The target is the N-terminal domain of a BetR-type transcription regulator from Rothia, a protein whose name marks it as a controller of gene activity. The sequence may be only one domain of the full protein.

Target sequence: MYFMNTGRSISVEVGMNVRAELARSGQTIAAAATALNMSAPAFRRRLKGQVPFNVAELKEIQRITGTPFSDLVKVTEKAIAV

The binding site combines helices and loops. One stretch runs from E21 through R24 and S25 into the loop G26, Q27 and T28, then on to A30, A31 and A35. The other includes E60, Q62, R63, I64 and T65, the loop G66 to P68, and D71. The surface is therefore mixed: charged side chains, small alanines, exposed backbone and a few greasy patches.

The binder is an antibody Fv with a heavy chain (HC) and a light chain (LC).

Starting design, HC then LC: VH: QVQLQQSGAELVRPGTSVKISCKASGYDATDSWIGWVKQRPGHGLEWIGDIYPGEGKINYNEKFKGKATLTADTSSSTAYMQLSSLTSEDSAVYFCATNIVYTQYWGQGTTLTVSS VL: DIQMTQSSSSFSVSLGDRTTITCKASEDVSNRLAWFQQKPGNAPRLLISGASILRTGVPSRFSGSGSGKDYTLSITSLQTEDVATYYCQQFEKKPRTFGGGTKLEIK

Structure prediction before any mutation:
């Protein structure tokens, strides 16, 4: 699978999930950032995984997008093999 | 205070075009997606497409490509949908709608009647 | 396109009773499922998104459940203002698609 550590951090994967669910639900990055009381650049840093989303922020994103919370925090199965 | 106000009912002949407007007030339409929905008796609700004027992005249901054209005028906070080559199958109520964070707002609907 | 089927076109229900409305998708929509209420002459009103997430201002007697392809809207203690047509909508894949609607009537 991956012998080199090219895996994404959990923060990067959560950020990717959030971006996908905003698109799926017809919500803009600007509107979501405003709802979380942050600037669009601060929100984009979270979408890139440079800063993690906290739990309160993810619960609000769940309300905005109509996405199950488990799908927002889902990590890639490839990164974990037993 | 947020309101989407649509243009009035239209009675038109087949083969013509019509342009339905959706004016946002209490909110700047350039900061949201404006979606369009068609409703005919017996055919339910159909999503036509949506437009994000602030970034010039448009999505169409493939079924409505060539039929519907979505535009927006940012200076007047108004979205438009033009329907071309009208037939009786285009007779319907058309709605615009938007999501503003936690709340979804809808226009009042525009009834289009295409009559020979 | 994902087909959404509401098998019942109408129900007659007594005031105060519990009723359920079902919606079946032609493929897994992973809880990207919304429920709308529409009264004659009015636009649809979003009640529930994410299969079970109640929207602000919607009475708590409304609830949603389901997963995969099968979803349910429940109304407990039916009120007169709940007489309407109810639509499901999937937003898993574009184009978004709606069910055919289920009309609730009072006996």
């Amino acid at each position: 699978m991956y012998f080199m550590n090219t895996g994404r951090s959990i923060s990067v994967e959560v950020g990717m999930n959030v971006r996908a669910e905003l698109a799926r639900s017809g919500q803009t990055i600007a509107a979501a950032a405003t709802a979380l009381n942050m600037s669009a650049p601060a929100f984009r840093r979270r979408l890139k995984g440079q800063v993690p989303f906290n739990v309160a922020e993810l619960k609000e994103i769940q309300r905005i997008t109509g996405t199950p919370f488990s799908d927002l925090v889902k990590v890639t199965e490839k990164a974990i093999a037993v | 205070q947020v309101q989407l106000q649509q243009s009035g009912a239209e009675l038109v002949r087949p083969g013509t075009s019509v342009k339905i407007s959706c004016k946002a007030s209490g909110y700047d339409a350039t900061d949201s997606w404006i979606g369009w929905v068609k409703q005919r008796p017996g055919h339910g609700l159909e999503w036509i497409g949506d437009i994000y004027p602030g970034e010039g992005k448009i999505n169409y249901n493939e079924k409505f490509k060539g039929k519907a054209t979505l535009t927006a005028d940012t200076s007047s906070s108004t979205a438009y949908m033009q329907l071309s080559s009208l037939t009786s199958e285009d007779s319907a109520v058309y709605f615009c709608a938007t999501n503003i964070v936690y709340t979804q707002y809808w226009g009042q609907g525009t009834t289009l009647t295409v009559s020979s | 396109d994902i087909q959404m089927t509401q098998s019942s076109s109408s129900f007659s229900v007594s005031l105060g009773d519990r009723t359920t409305i079902t919606c079946k998708a032609s493929e897994d929509v992973s809880n990207r499922l919304a429920w709308f209420q529409q009264k004659p002459g009015n636009a649809p009103r979003l009640l529930i998104s994410g299969a079970s997430i109640l929207r602000t201002g919607v009475p708590s007697r409304f609830s949603g459940s389901g997963s995969g392809k099968d979803y349910t809207l429940s109304i407990t203690s039916l009120q007169t203002e709940d007489v309407a047509t109810y639509y499901c909508q999937q937003f898993e894949k574009k184009p978004r698609t709606f069910g055919g609607g289920t009309k609730l009537e009072i006996k």

Numbering is sequential along each chain. Residues marked HC or LC belong to the binder; unmarked ones belong to the target.

In the starting design, HC W33 packed on G26, HC Y52 on T28, and HC Y102 on R63 and I64, with a hydrogen bond to E60. On the light chain, LC R32 formed salt bridges with E21 and D71, LC I53 packed on Q62 and G66, and LC R55 and LC R96 bonded to the target's backbone.

All structures and binding effects described here were computed, not measured, and may be mistaken. Each variant was compared with the running best, which at first was the starting design.

### Trial 1: LC S30N + R32K

Both mutations sat in CDR-L1. LC S30 only grazed P68 and D71. LC R32 did more, pairing with E21 and D71 and packing on R24 and D71, despite lying near R24's like charge.

The variant was predicted to leave binding about unchanged, so the starting design remained the running best. LC K32 kept both salt bridges, and LC N30 made only slight contact with D71 and K74. Lysine is also positively charged, which probably explains why so little changed.

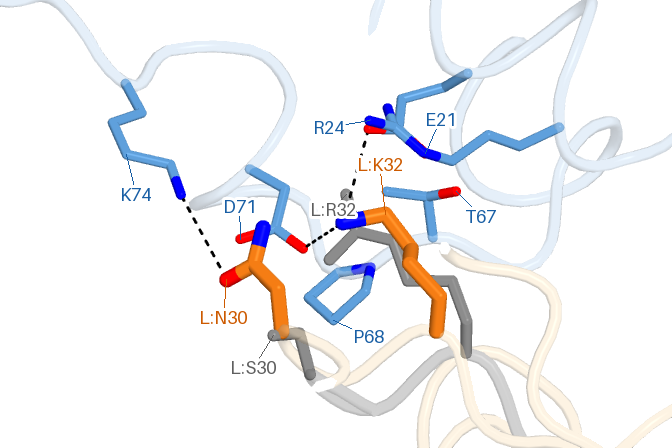
Close-up of LC S30N + R32K, with the old side chains in gray, the new ones in orange and target residues, including E21, R24 and D71, in blue. Each close-up shows one of several predicted models, with close polar atoms joined by dashes; only those that persist from model to model count as bonds in the text.

### Trial 2: LC E92L

LC E92, in CDR-L3, held R24 in two ways: a hydrogen bond from its own backbone and a salt bridge from its side chain. The mutation to leucine removed the charge.

Binding was predicted to improve greatly, and LC L92 was carried forward. The backbone bond to R24 survived, but the salt bridge was gone. Elsewhere, HC D31 gained a hydrogen bond to T28 and HC Y102 packed on E60. The lost salt bridge makes the gain surprising; one possible reason is that an uncharged side chain avoids the cost of stripping water from a charge.

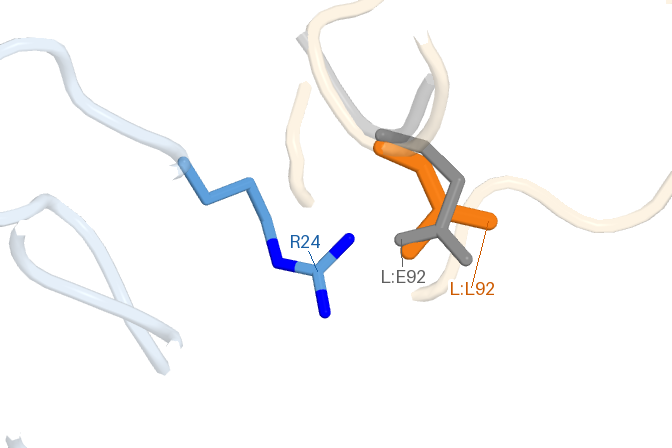
Close-up of LC E92L beside target residue R24.

### Trial 3: HC V101G

HC V101 lay in CDR-H3. Its backbone bonded to Q27, while its side chain packed on A31, A35 and I64. Glycine would leave the backbone in place and remove the side chain.

This variant was predicted to bind about as well as the running best, which stayed as it was. HC G101 kept the bond to Q27 and lost all the packing, while LC L92 now packed on R24. Valine's packing may have contributed little overall.

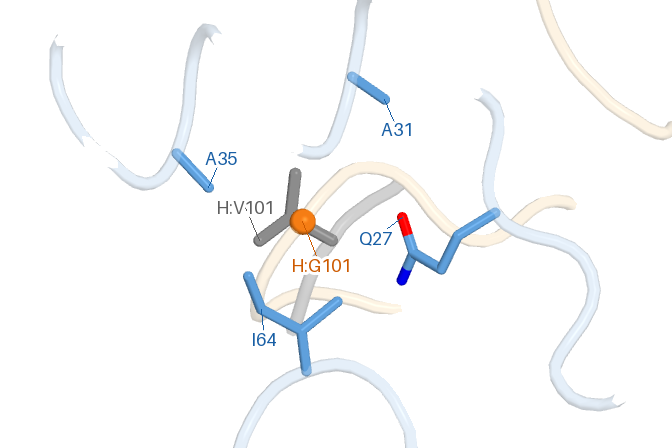
Close-up of HC V101G, with target residues Q27, A31, A35 and I64.

### Trial 4: HC V101T

The same valine was next replaced by threonine, which is similar in size but carries a polar hydroxyl. The contacts at stake were again the backbone bond to Q27 and the packing on A31, A35 and I64.

The mutation was predicted to impair binding, and V101 was kept. HC T101 held the bond to Q27 and still packed on both alanines, but no longer on I64. LC L92 again packed on R24. A polar group probably suits this greasy pocket poorly.

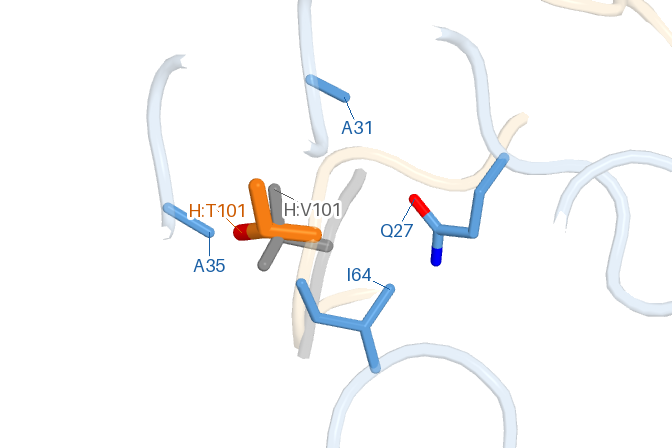
Close-up of HC V101T, with target residues Q27, A31, A35 and I64.

### Trial 5: HC Y102W + LC S49I

HC Y102, the next residue in CDR-H3, packed on A35, E60, R63 and I64 and hydrogen-bonded to E60. LC S49, a framework residue, touched T65 and G66 only lightly.

Together the two mutations were predicted to make little difference to binding, and neither was carried forward. HC W102 kept its packing on E60, R63 and I64 but lost A35 and the bond to E60. LC I49 gained packing on T65 and G66. The new greasy contact may have offset the lost bond, though the pair cannot be separated.

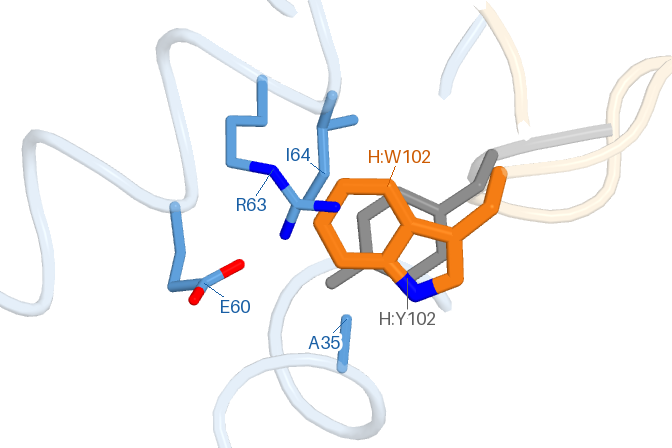
Close-up of HC Y102W, with target residues A35, E60, R63 and I64.

### Trial 6: HC N99A

HC N99, also in CDR-H3, used its side chain to hydrogen-bond to the backbone of S25. Alanine is smaller and has no polar side-chain group.

Binding was predicted to be greatly impaired, so the running best kept N99. HC A99 made only faint contact with S25, G26 and Q27. The likely reason is simple: the hydrogen bond was lost and nothing replaced it.

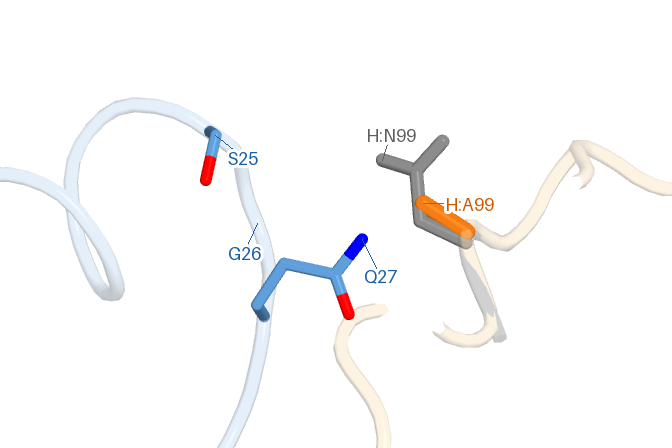
Close-up of HC N99A, with target residues S25, G26 and Q27.

### Trial 7: LC G50S + L54Y

These mutations changed CDR-L2. LC G50 lightly touched G66, and LC L54 had no lasting contact with the target. Both replacements added a hydroxyl group, and serine added bulk where glycine had none.

The variant was predicted to impair binding severely and was dropped. Neither new residue made a steady contact. Elsewhere, HC D31 lost its hydrogen bond to T28 and LC N31 its packing on P68, while LC L92 gained packing on R24. The added bulk may have disturbed the fit indirectly, but which mutation was responsible is unknown.

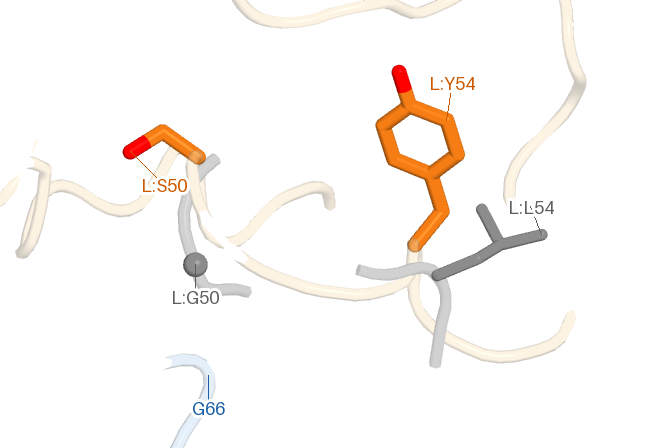
Close-up of LC G50S + L54Y near target residue G66.

### Trial 8: LC N31V

LC N31, in CDR-L1, packed on P68. Valine is greasy where asparagine is polar.

The prediction was impaired binding, and N31 stayed in the running best. LC V31 still packed on P68, so the listed contacts do not explain the loss. Asparagine's polarity may suit this spot better for reasons that contacts alone miss.

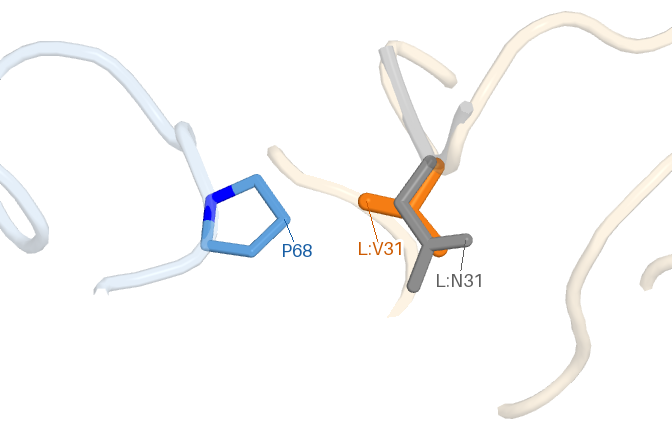
Close-up of LC N31V beside target residue P68.

### Trial 9: HC Y102L

HC Y102 was changed again, this time alone. The tyrosine's packing on A35, E60, R63 and I64 and its bond to E60 were all at stake. Leucine is greasy, but has neither an aromatic ring nor a hydroxyl.

This mutation was predicted to impair binding, and the tyrosine was retained. HC L102 packed only on R63. A smaller side chain that cannot hydrogen-bond probably could not replace what tyrosine did here.

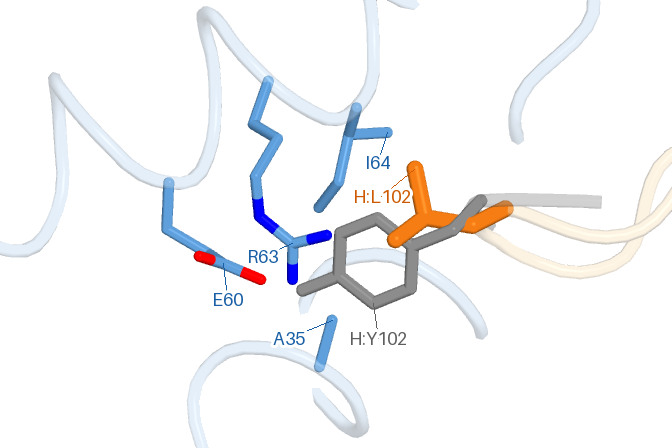
Close-up of HC Y102L, with target residues A35, E60, R63 and I64.

### Trial 10: HC E55W + LC S30N

HC E55, in CDR-H2, lightly touched R44, a positively charged target residue. LC S30 still only brushed P68 and D71. One mutation exchanged a negative charge for a large aromatic ring; the other brought back an asparagine already seen in Trial 1.

Binding was predicted to be greatly impaired, and the running best was unchanged. The model gave no reliable placement of this variant on the target, so its contacts cannot explain the result. Nor can the blame be divided between the two mutations.

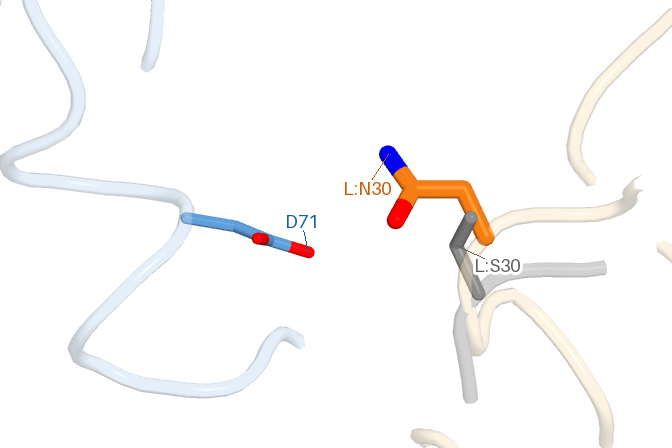
Close-up of LC S30N beside target residue D71.

### Trial 11: LC S30R + L92Y

LC S30 made only slight contact with P68 and D71. LC L92, carried since Trial 2, bonded to R24 through its backbone. The variant placed a positive charge at 30 and an aromatic ring at 92.

The pair was predicted to improve binding, and both mutations joined the running best. LC R30 formed a salt bridge with D71. LC Y92 kept the backbone bond and packed on R24. Opposite charges at D71 and a broad ring against R24 are plausible reasons, but the two contributions were not separated.

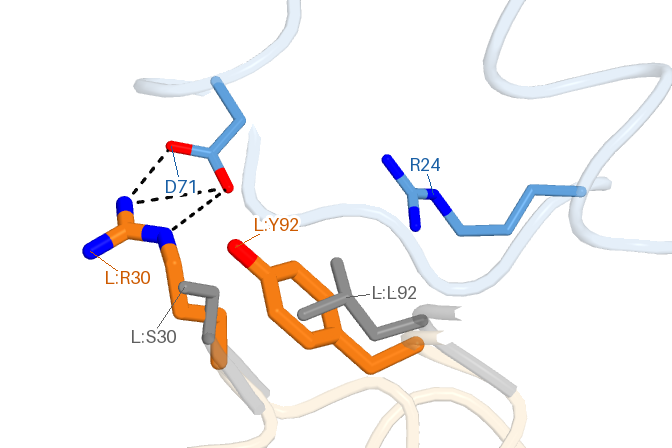
Close-up of LC S30R + L92Y, with target residues R24 and D71.

### Trial 12: HC V101A

HC V101 still bonded to Q27 through its backbone and packed on A31, A35 and I64. Alanine would keep a small greasy side chain, between glycine and valine in size.

The mutation was predicted to improve binding, and A101 was carried forward. Its bond to Q27 remained, but its packing was gone, and HC Y102 no longer packed on E60. The contacts therefore do not account for the gain. A small, nonpolar residue may simply fit more easily here.

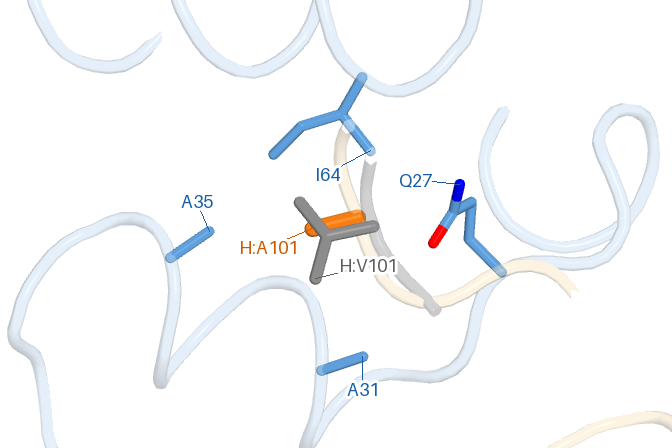
Close-up of HC V101A, with target residues Q27, A31, A35 and I64.

### Trial 13: LC F91R

LC F91, in CDR-L3, packed its ring on R24 and S25. Arginine is long and flexible, and positively charged like R24 itself.

Binding was predicted to be impaired, so F91 was kept. LC R91 made only marginal contact with R24, and the packing on S25 disappeared. Repulsion between like charges probably contributed, along with the loss of the aromatic ring.

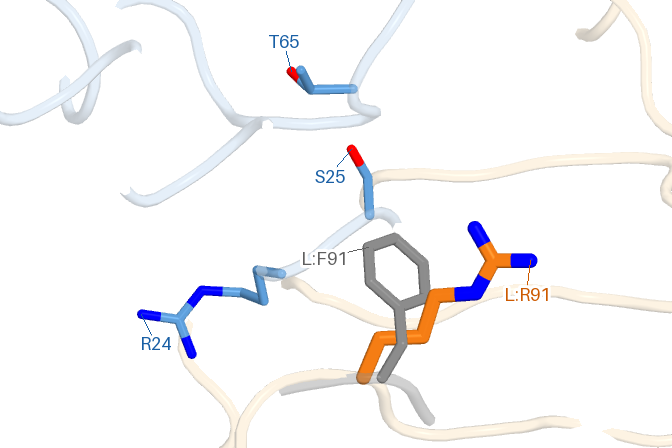
Close-up of LC F91R, with target residues R24, S25 and T65.

### Trial 14: HC Y102G

In the running best, HC Y102 packed on A35, R63 and I64 and hydrogen-bonded to E60. Glycine would remove the whole side chain.

The variant was predicted to impair binding and was not carried forward. HC G102 only skimmed Q27 and I64. Nearby, HC N99 exchanged its bond to the backbone of S25 for one to Q27, and LC R55 came close to the like charge of R63. Losing the tyrosine's packing and hydrogen bond is the likeliest cause.

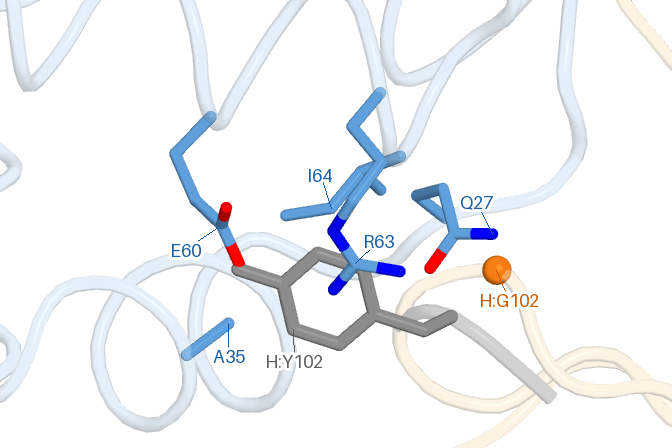
Close-up of HC Y102G, with target residues Q27, A35, E60, R63 and I64.

### Trial 15: LC I53F

LC I53, in CDR-L2, packed on Q62, R63 and G66. Phenylalanine is also greasy, but larger and aromatic.

Predicted binding was essentially unchanged, and isoleucine stayed. LC F53 packed on the same three residues. LC R55 gained a hydrogen bond to the backbone of I64, while LC R32 lost its packing on D71. Similar greasy contact probably explains the even result.

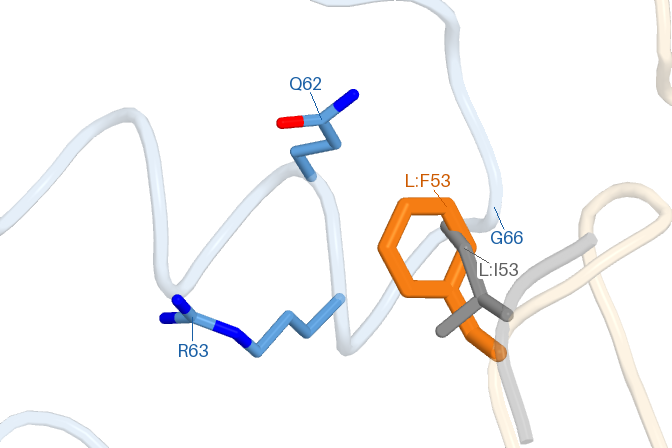
Close-up of LC I53F, with target residues Q62, R63 and G66.

### Trial 16: HC D31Y + LC I53W

HC D31, in CDR-H1, hydrogen-bonded to T28 through both backbone and side chain and packed on A30. LC I53 again packed on Q62, R63 and G66. Both mutations introduced large aromatic rings.

Together they were predicted to impair binding, and neither was kept. HC Y31 retained the backbone bond and the packing on A30 but lost the side-chain bond. LC W53 packed only on Q62. Either loss could matter; the pair does not show which did.

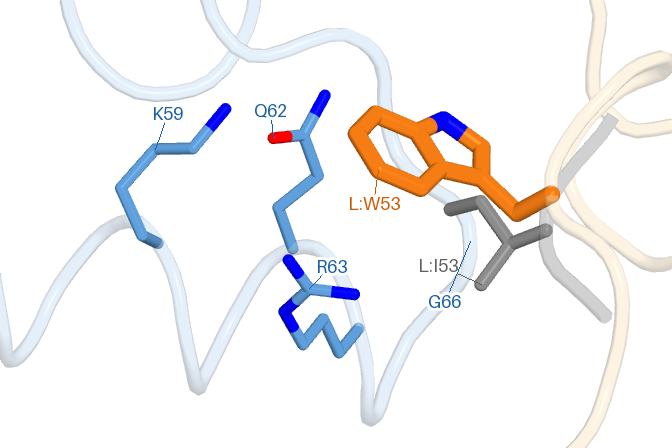
Close-up of LC I53W, with target residues K59, Q62, R63 and G66.

### The final design

The overall best was the variant from Trial 12, combining LC S30R, LC E92Y and HC V101A. It was predicted to bind far better than the starting design.

Final design, HC then LC: VH: QVQLQQSGAELVRPGTSVKISCKASGYDATDSWIGWVKQRPGHGLEWIGDIYPGEGKINYNEKFKGKATLTADTSSSTAYMQLSSLTSEDSAVYFCATNIAYTQYWGQGTTLTVSS VL: DIQMTQSSSSFSVSLGDRTTITCKASEDVRNRLAWFQQKPGNAPRLLISGASILRTGVPSRFSGSGSGKDYTLSITSLQTEDVATYYCQQFYKKPRTFGGGTKLEIK

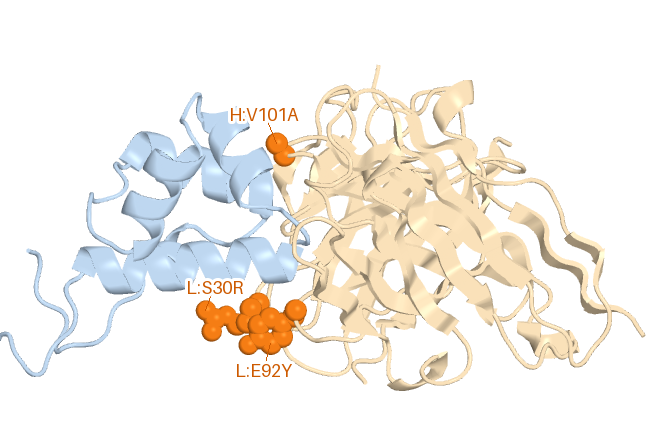
The whole final complex, with the target in pale blue, the binder in pale orange and the side chains that differ from the start as orange spheres.

### What this target wants from a binder

The predictions favor a polar side chain at HC 99 that can reach the backbone of S25, as asparagine does. At HC 101 they favor something small and nonpolar: alanine did best, glycine matched valine, and threonine did worse. At HC 102 they favor tyrosine, which both packs and bonds to E60; leucine and glycine fell short, and tryptophan broke even only alongside another mutation.

Around R24, the predictions favor uncharged side chains at LC 92 and an aromatic one at LC 91, where arginine did poorly. Near E21 and D71, a positive charge at LC 32 fits well, and one at LC 30 looks promising, though it was tested only with another change. LC 31 favors asparagine over valine, and LC 53 accepts isoleucine or phenylalanine, with tryptophan doubtful.

The changes to avoid are losing the HC N99 bond, putting a positive charge at LC 91 and placing a polar group at HC 101. Changes at HC 55, LC 50 and LC 54 call for caution, since the combinations that included them were predicted to do badly. Contact lists also have limits: a lost salt bridge at LC 92 and lost packing at HC 101 both accompanied predicted gains.